Engineer: The target is a tetratricopeptide repeat domain protein from Cytophagales.

Target sequence: MTTLTNPSYIKNNIMKNNKAKLSRSHQAIILMQQAKQLFESNNYNEAIQYYTRVIDLGTTLNNLAYTLYMRGCTYEAVGNIEEACIDWNEAQKLNIVHSLGVDFVEEALSKYQVN

Starting antibody Fv: VH: QVQLQESGPGLVKPSETLSLTCTVSGGLISLPGNVWGWIRQPPGKGLEWIGSIGSSGRAYYNPSLKSRVTISVDTSKNQFSLKMNSMTAADTAVYYCARLEPGLSDTDFDVSGLFIVYWGQGTLVTVSS VL: QSALTQPPSVSGAPGQRVAISCTGSSANIGSGNNVHWYQQLPRTAPKLLIYGSNTRPSGVPDRFSGSQSGTSASLVITGLQPEDEADYFCQSAGDDRTTLVFGTGTKVTVL

Structure prediction before any mutation:
């Protein structure tokens, strides 16, 4: 009798948690697109707010790395280099393989390294 | 809104080098987070990715074409370019320039890849003696 | 790197549902590579229809939907309209995730 360690109970809780993550990650993707449009329109302060909402909401590691990279670029655009480097360092720690994206973070950080 | 326009010769002789330029308007090519690419389509056939280049200047190429393709960026003209050596009749196609973006993912199980957000209008290149 | 496999053609009457498959391998779609879809109207450049396997960009009608499972992805068109007559291409990262690979293309005919 397996009622005390019922696999169905464990599976149901895992599926419930995954469903909640998927919903938040889907919302995060929408916010990331809106932030990108704001960034491209030079609406930097609003773009920062939208990227911050993505980070606070939570998303997949891949999307988080991209969001931190882009928020860093947006901080750089408004002259906030300290905050830009903080975000780029956090993106680098995630160490997520991404088509062309890893080189972006390394290049961004190299602009402000002290010799 | 970003717009892309291909320019270059419509006719190339066999063994010669194709040189195409894509002019970007409505946005700066040097802005971070964007990827620029070339795709081709032989008449009546499917799509083939040629290569792409990011804001860092690093390029990636289709392995089947890599030995004869170079993609480069000219930020002062807001343009990126394709050079393809040793053209043959098999290279006759419509050539598109494009803006690509890194893919996004709903889950940690999925892997992001580049997708094409904006396409140019395309330019037919015919390779004929 | 082999192209992703799509049926050469599908057809349906206005108002009907059609589905287009996009099949890769365990090394690409089966390893979790996202699938994107493009619509190419006759004599025009392709345009983005679905990205990230299931997301519609702004301006794409909700009768278009995408999904992914196993080594395959699917594009579904419900309420088929005459203007949906076009070529449809899927695209994903290759086995080497620094590359892009397209599907073989599917012509949708509206009867």
């Amino acid at each position: 009798m397996t009622t005390l360690t019922n696999p169905s109970y464990i599976k149901n809780n895992i599926m419930k948690n995954n469903k909640a993550k998927l919903s938040r990650s889907h919302q995060a993707i929408i916010l990331m697109q809106q932030a990108k449009q704001l960034f491209e329109s030079n609406n930097y302060n609003e773009a920062i707010q939208y990227y911050t909402r993505v980070i606070d909401l939570g998303t997949t590691l891949n999307n988080l790395a991209y969001t931190l990279y882009m928020r860093g670029c947006t901080y750089e655009a408004v002259g906030n280099i300290e905050e830009a480097c903080i975000d780029w360092n956090e993106a680098q720690k995630l160490n997520i393989v991404h088509s062309l994206g890893v080189d972006f973070v390394e290049e961004a950080l190299s602009k402000y390294q002290v010799n | 809104q970003v717009q892309l326009q291909e320019s270059g010769p419509g006719l190339v002789k066999p063994s010669e080098t194709l040189s195409l330029t894509c002019t970007v308007s409505g946005g700066l090519i040097s802005l971070p987070g964007n990827v620029w690419g070339w795709i081709r389509q032989p008449p009546g056939k499917g799509l083939e990715w040629i290569g792409s280049i990011g804001s860092s200047g690093r390029a990636y190429y289709n392995p089947s074409l890599k030995s004869r393709v170079t993609i480069s960026v000219d930020t002062s003209k807001n343009q990126f370019s394709l050079k393809m050596n040793s053209m043959t009749a098999a290279d006759t196609a419509v050539y598109y320039c494009a803006r690509l973006e890194p893919g996004l993912s709903d889950t940690d199980f999925d892997v992001s890849g580049l997708f094409i957000v904006y396409w140019g209008q395309g330019t037919l290149v015919t390779v004929s003696s | 790197q082999s192209a992703l496999t799509q049926p050469p053609s599908v057809s349906g009457a206005p108002g009907q549902r059609v589905a287009i498959s996009c099949t890769g391998s365990s090394a690409n779609i089966g390893s979790g590579n996202n699938v994107h879809w493009y619509q190419q109207l006759p004599r025009t450049a392709p345009k983005l229809l679905i990205y990230g396997s299931n997301t519609r960009p702004s301006g794409v009608p909700d009768r278009f939907s995408g999904s992914q499972s196993g080594t395959s992805a699917s594009l579904v068109i419900t309420g088929l309209q005459p203007e949906d007559e076009a070529d449809y291409f899927c695209q994903s990262a290759g086995d080497d995730r620094t590359t892009l690979v397209f599907g073989t293309g599917t012509k949708v005919t509206v009867l």

Analyst: All structures and outcomes here are model predictions, untested by experiment.

Engineer: Numbering sequentially along the antibody's heavy (HC) and light (LC) chains, does HC p.Pro32Val with p.Gly113Tyr weaken the interaction?

Analyst: Yes, it is predicted to weaken. HC Pro32, in CDR-H1, rests on target Phe39 and Cys73. Valine keeps Cys73 but moves toward Glu76 and Trp88 as the pose shifts. HC Tyr113 gains a backbone hydrogen bond to target Ser99, but bonds to target Lys36 and Asp103 disappear elsewhere.

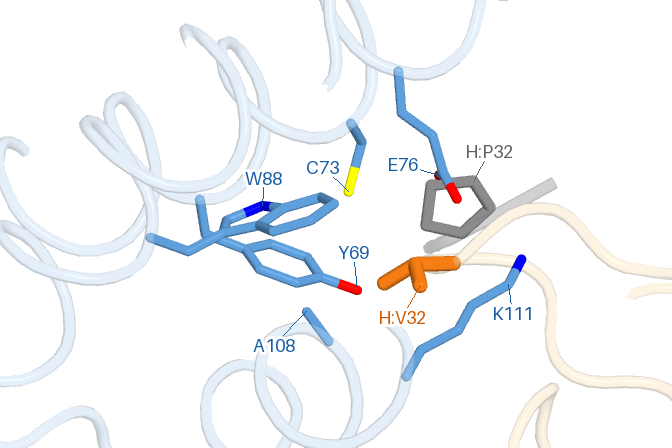
HC p.Pro32Val near target Cys73, Glu76 and Trp88, with the old binder overlaid on the new pose, old side chain gray, new orange and target blue. These views use one predicted model apiece and draw its polar contacts as dashes; only those that persist from model to model count as bonds in the text.

Engineer: Would HC p.Gly54Tyr with p.Ser55Gly be a stronger or weaker candidate?

Analyst: Neither; predicted binding is equivalent. In CDR-H2, Tyr54 adds packing against target Phe104, while Gly55 gives up a faint touch on target Glu107. The starting design remains the parent sequence.

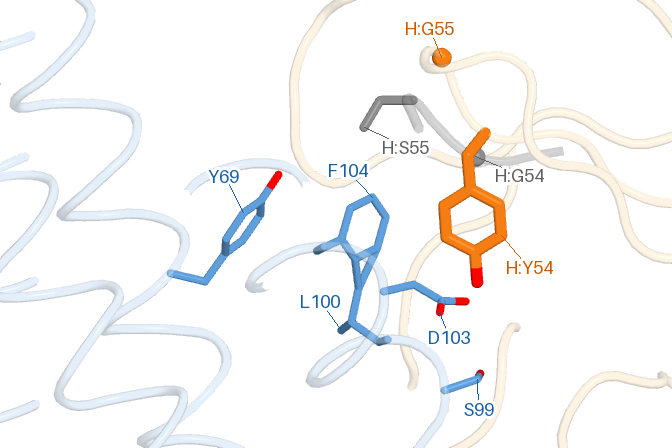
HC p.Gly54Tyr and p.Ser55Gly near target Leu100, Asp103 and Phe104.

Engineer: I'm curious whether HC p.Asn34Tyr with p.Phe109Thr holds the target more firmly.

Analyst: Yes, more firmly in the model, and both changes carry forward. HC Asn34 hydrogen-bonded to target Lys36. Tyrosine keeps that bond, packs against the lysine and also bonds to target Glu40, though HC Arg58 and Arg99 lose salt bridges. A ring with a hydroxyl plausibly suits these long, charged side chains. HC position 109 makes no steady contact either way, but its contribution cannot be separated.

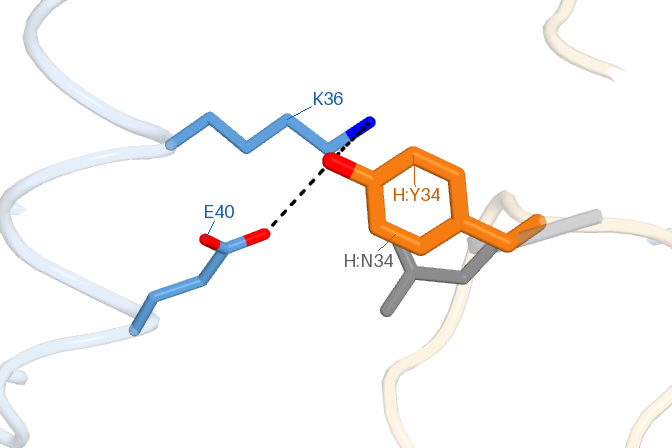
HC p.Asn34Tyr with target Lys36 and Glu40.

Engineer: Following HC p.Arg58Leu and p.Asp108His, how does binding compare with the new parent sequence?

Analyst: It is predicted to be worse. HC Leu58 lies against target Glu107, as arginine did. In CDR-H3, Asp108 had a salt bridge to target Lys21, a hydrogen bond to Leu61's backbone and packing on Thr60. Histidine merely grazes Thr60, so those lost contacts may contribute.

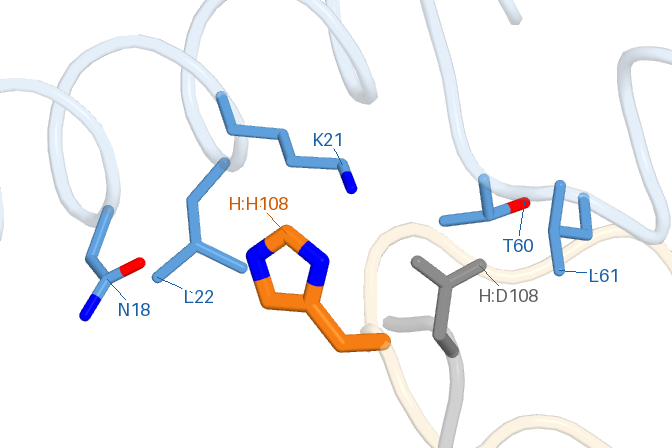
HC p.Asp108His near target Lys21, Thr60 and Leu61.

Engineer: Does HC p.Pro32Trp with p.Val111Phe weaken the interaction?

Analyst: Yes, the predicted loss is large. HC Pro32 nestles among target Phe39, Tyr69, Met70 and Cys73, whereas tryptophan reaches only Phe39 and Glu40. That patch seems to fit proline's compact ring better. HC Phe111 gains packing on target His98, without rescuing the pair.

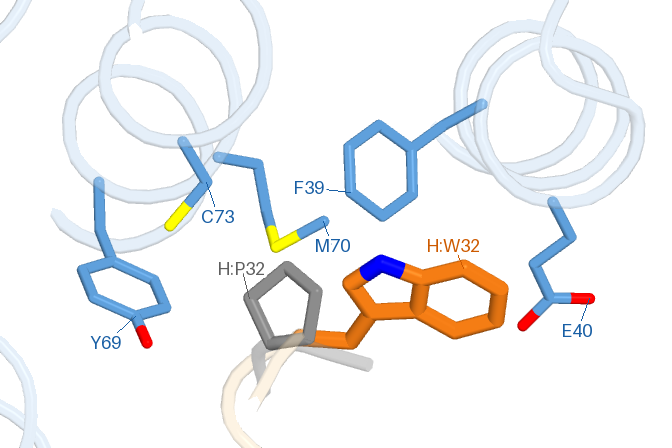
HC p.Pro32Trp near target Phe39, Glu40, Tyr69, Met70 and Cys73.

Engineer: Would HC p.Ser112Tyr with p.Leu114Ile be stronger or weaker?

Analyst: Weaker, the model suggests. HC Ser112 hardly met the target; tyrosine packs on its Asn62, Tyr66 and His98. HC Ile114 retains target Leu100 and adds Ser99. These gains don't explain the decline, although HC Tyr34 loses its bond to target Lys36.

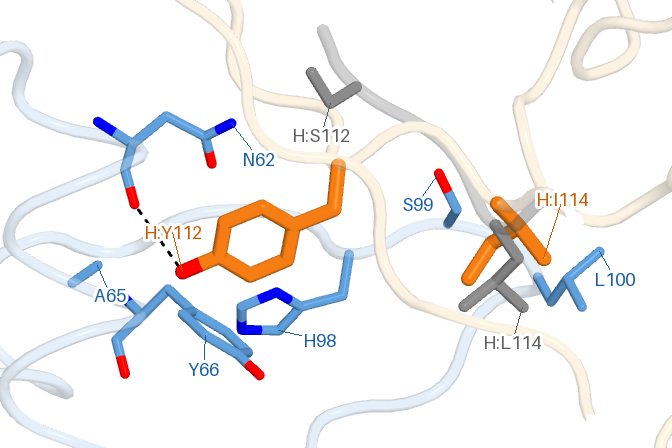
HC p.Ser112Tyr and p.Leu114Ile near target Asn62, Tyr66, His98 and Leu100.

Engineer: Does HC p.Gly33Ser with p.Val111Pro leave the target more firmly bound?

Analyst: No, less firmly, by prediction. HC Ser33 preserves glycine's backbone bond to target Tyr69, and HC Pro111 newly contacts target Asn62 and Ile96. However, the pose shifts and CDR-H3 loses hydrogen bonds to target Thr60, Leu61 and Asn63. Proline may constrain the loop unfavorably.

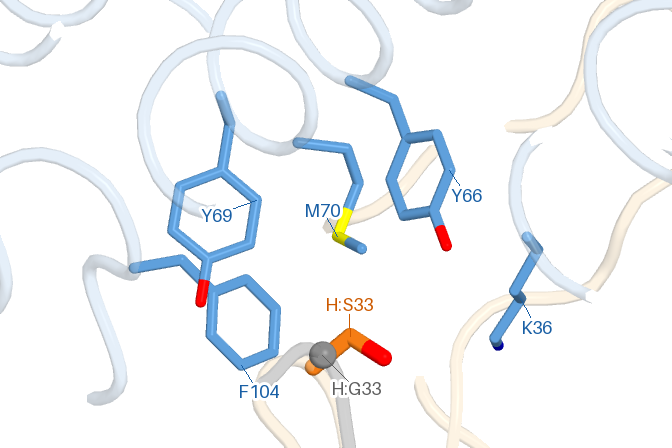
HC p.Gly33Ser near target Lys36, Tyr66 and Tyr69.

Engineer: How does the binder compare following HC p.Asp108Ile and p.Leu114Val?

Analyst: Computed binding is worse. HC Ile108 trades aspartate's contacts with target Lys21, Thr60 and Leu61 for packing on Tyr66. The shorter HC Val114 meets target Ser99 instead of Leu100. Lost polar bonds and lost hydrophobic packing could both matter.

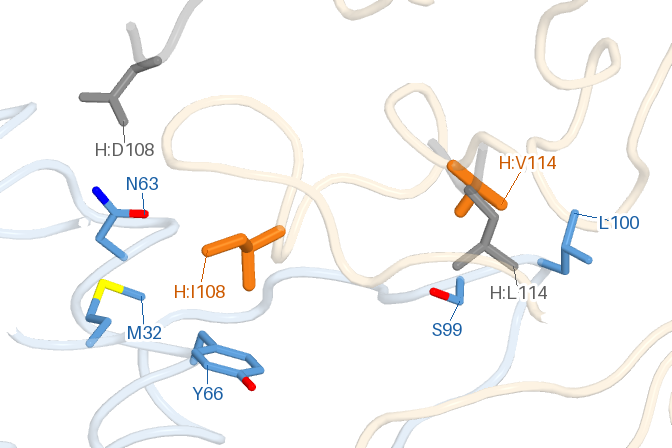
HC p.Asp108Ile and p.Leu114Val near target Tyr66, Ser99 and Leu100.

Engineer: Does HC p.Ser56Glu with p.Tyr60Asn weaken the interaction?

Analyst: Yes, in the prediction it does. HC Ser56 hydrogen-bonded to target Glu107; glutamate puts a probably repulsive negative charge there. HC Asn60 also loses tyrosine's packing on target Val102.

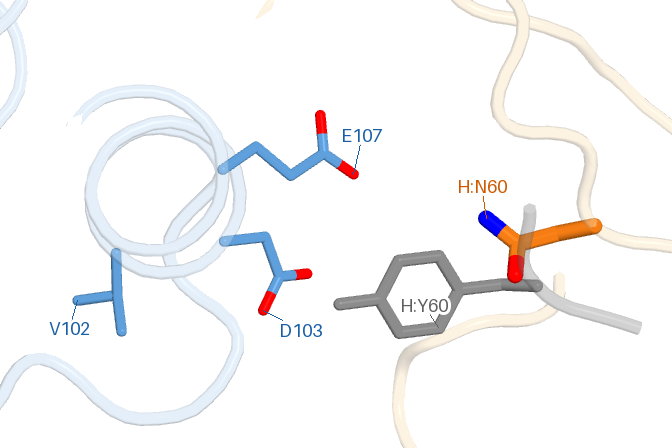
HC p.Tyr60Asn near target Val102, Asp103 and Glu107.

Engineer: Would HC p.Arg58Ser with p.Asp108Leu make a stronger or weaker candidate?

Analyst: A weaker one, as modelled. HC Ser58 only brushes target Glu107, where arginine packed. HC Leu108 lies against target Lys21 and Leu22, but cannot reproduce aspartate's salt bridge. HC Ser105 also loses its bond to target Thr60.

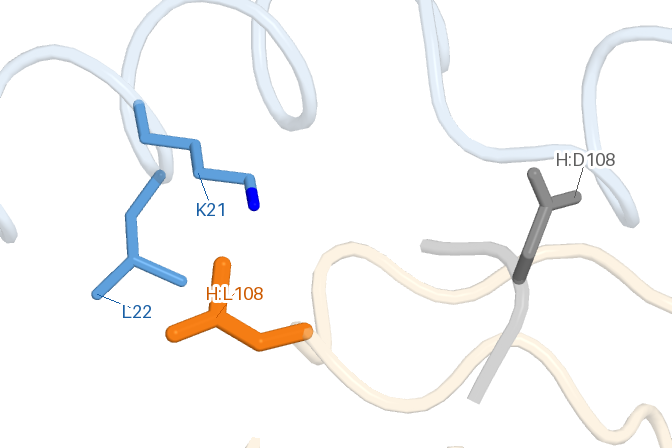
HC p.Asp108Leu with target Lys21 and Leu22.

Engineer: I wonder whether HC p.Asp110Lys with p.Ser112Leu holds the target more firmly.

Analyst: Yes, the predicted hold is firmer, and both changes join the parent sequence. These CDR-H3 positions previously had little or no contact. Now both form backbone-to-backbone hydrogen bonds with target Val97, and HC Leu112 packs on target Tyr66 and Ile96. Leucine plausibly suits this hydrophobic patch and helps seat the loop; lysine's charge has no evident partner. Elsewhere, HC Arg99 and Glu101 regain salt bridges to target Glu40 and Lys36, while HC Tyr34 loses its Lys36 bond.

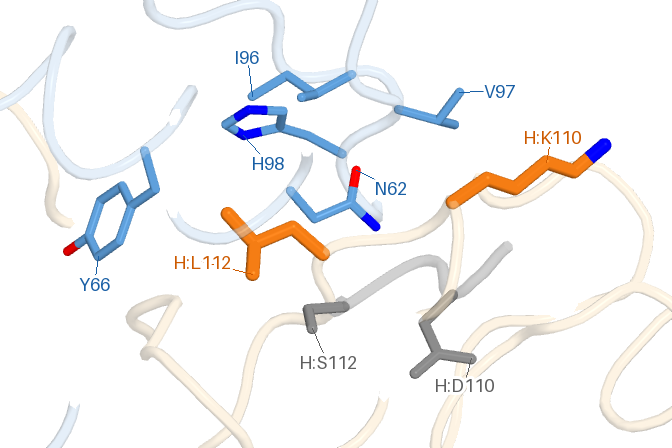
HC p.Ser112Leu and p.Asp110Lys near target Tyr66, Ile96 and Val97.

Engineer: Following HC p.Leu104Thr and p.Ser105Tyr, how does binding compare with that parent sequence?

Analyst: It is predicted to be far worse. HC Leu104 packs among target Ala28, Ile29, Met32, Asn63 and Tyr66; the smaller, polar threonine keeps only Tyr66. HC Tyr105 loses serine's backbone bond to target Asn63. Together they appear to dislodge a hydrophobic anchor.

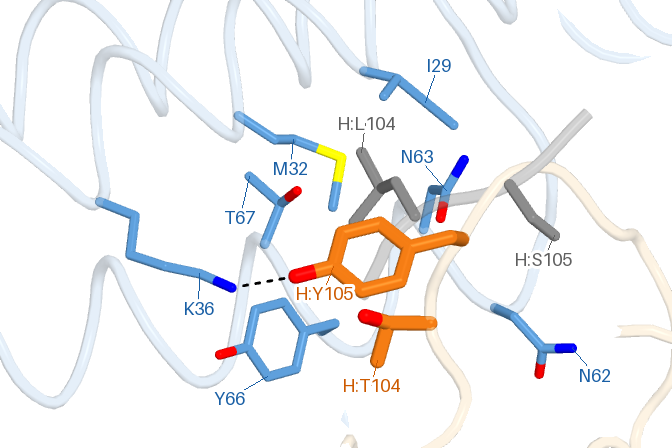
HC p.Leu104Thr and p.Ser105Tyr near target Ile29, Met32, Asn63 and Tyr66.

Engineer: Does HC p.Pro32Thr with p.Gly103Phe weaken the interaction?

Analyst: Yes, the modelled interaction weakens. HC Thr32 leaves target Phe39 and bonds to Glu76 and Lys111, while HC Phe103 finds no steady contact. The pose shifts, as with valine at HC position 32, costing bonds to target Tyr69 and Glu40. Proline may keep CDR-H1 in register.

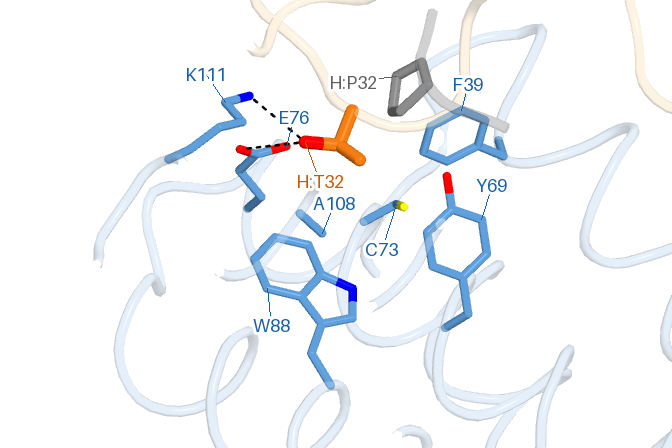
HC p.Pro32Thr near target Phe39, Glu76 and Lys111.

Engineer: Would HC p.Tyr34Lys with p.Leu112Tyr be stronger or weaker?

Analyst: Much weaker, by prediction. HC Lys34 forms a salt bridge with target Glu40, but replaces tyrosine's packing with a like charge beside target Lys36. HC Tyr112 moves to target Asn62 and Ser99, giving up Tyr66, Ile96 and the Val97 bond. Either change could be responsible.

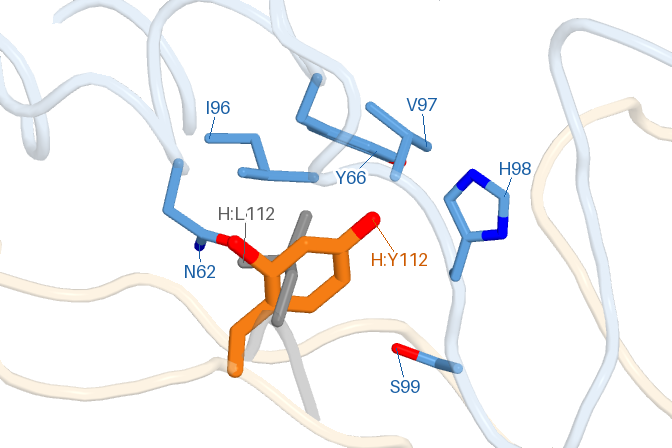
HC p.Leu112Tyr near target Asn62, Tyr66, Ile96, Val97 and Ser99.

Engineer: Is the target held more firmly with HC p.Val35Ala and LC p.Thr98Ser?

Analyst: No, less firmly in the model. HC Val35 packs on target Phe104, which alanine seems too short to reach. LC position 98, in CDR-L3, only skims the target either way, making the valine the likelier loss.

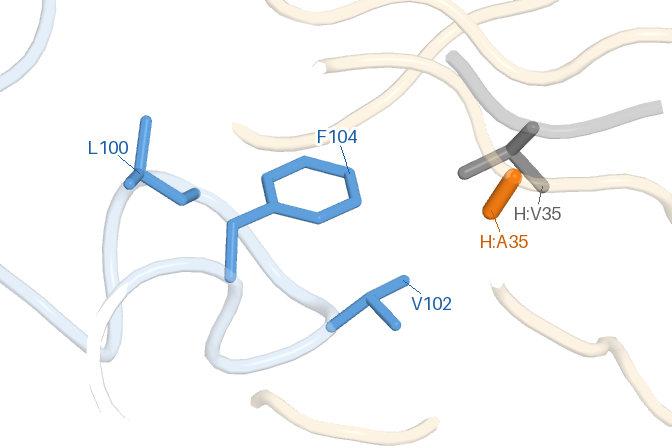
HC p.Val35Ala near target Leu100, Val102 and Phe104.

Engineer: How does the binder compare following HC p.Arg58Tyr and p.Arg99Ser?

Analyst: Predicted binding is far worse. HC Arg58 had only a glancing contact with target Glu107, and tyrosine has no steady one. HC Ser99 loses the salt bridge to target Glu40, while HC Pro102 and Leu104 also shed contacts. Arg99 may therefore help support CDR-H3.

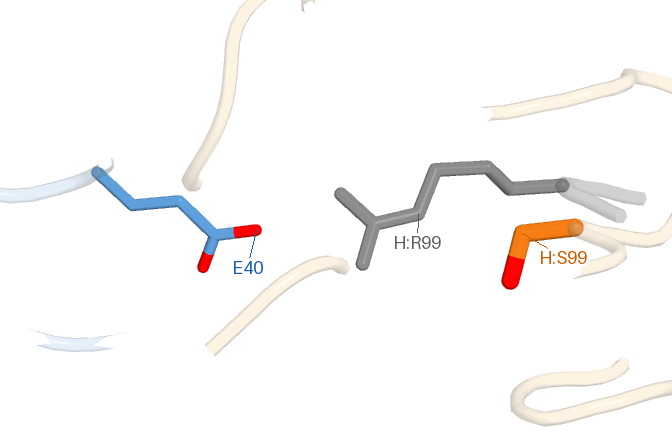
HC p.Arg99Ser with target Glu40.

Engineer: Does HC p.Asp106Glu with p.Asp108Ser weaken the interaction?

Analyst: No, the prediction is essentially unchanged, and the parent sequence stays. The longer HC Glu106 packs on target Ser25, which aspartate only grazed, while HC Ser108 loosens contact with target Thr60. In this parent, Asp108 already lacks its salt bridge, perhaps making it easier to replace.

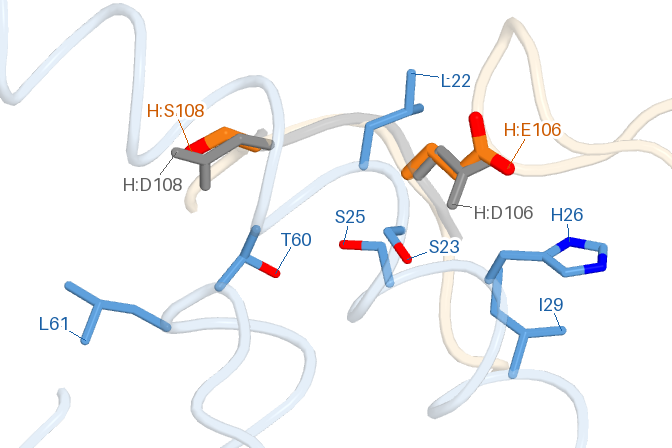
HC p.Asp106Glu and p.Asp108Ser near target Ser25 and Thr60.

Engineer: Which design comes out best overall?

Analyst: The one carrying HC p.Asn34Tyr, p.Phe109Thr, p.Asp110Lys and p.Ser112Leu. It is predicted to bind far better than the start, with a confidently modelled interface.

Final sequence: VH: QVQLQESGPGLVKPSETLSLTCTVSGGLISLPGYVWGWIRQPPGKGLEWIGSIGSSGRAYYNPSLKSRVTISVDTSKNQFSLKMNSMTAADTAVYYCARLEPGLSDTDTKVLGLFIVYWGQGTLVTVSS VL: QSALTQPPSVSGAPGQRVAISCTGSSANIGSGNNVHWYQQLPRTAPKLLIYGSNTRPSGVPDRFSGSQSGTSASLVITGLQPEDEADYFCQSAGDDRTTLVFGTGTKVTVL

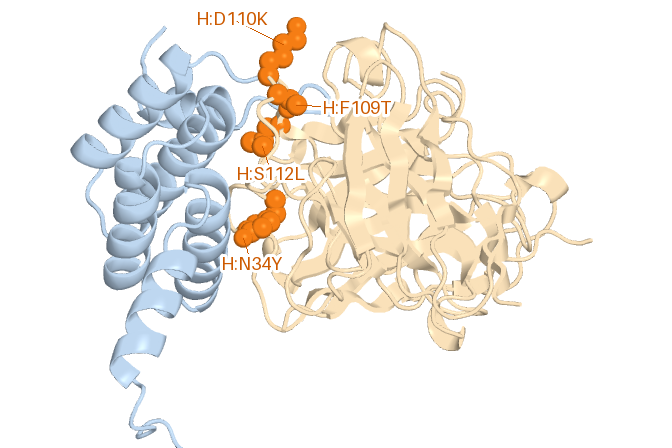
The final complex, target pale blue and binder pale orange, with side chains that differ from the start as orange spheres.

Engineer: What does this target want from a binder?

Analyst: The predictions favor well-fitted hydrophobic side chains, though paired changes leave individual credit uncertain. In CDR-H3, that means HC Leu104 against target Ala28, Ile29 and Met32, HC Leu112 against Tyr66 and Ile96, and HC Leu114 against Leu100. Compact HC Pro32 suits target Phe39 and Cys73, HC Val35 and Pro102 cover Phe104, and aromatic HC Tyr60 meets Leu100 and Val102.

Target Lys36 and Glu40 favor complementary charges from HC Glu101 and Arg99, with HC Tyr34 packing on both. The target's loop offers backbone hydrogen bonds: Val97 to HC positions 110 and 112, and Leu100 and Gly101 to LC Arg97.

The predictions argue against replacing HC Pro32, shrinking the hydrophobic anchors, putting tyrosine at HC position 112, or placing like charges beside target Lys36 or Glu107. New contacts tend not to pay when they displace established ones.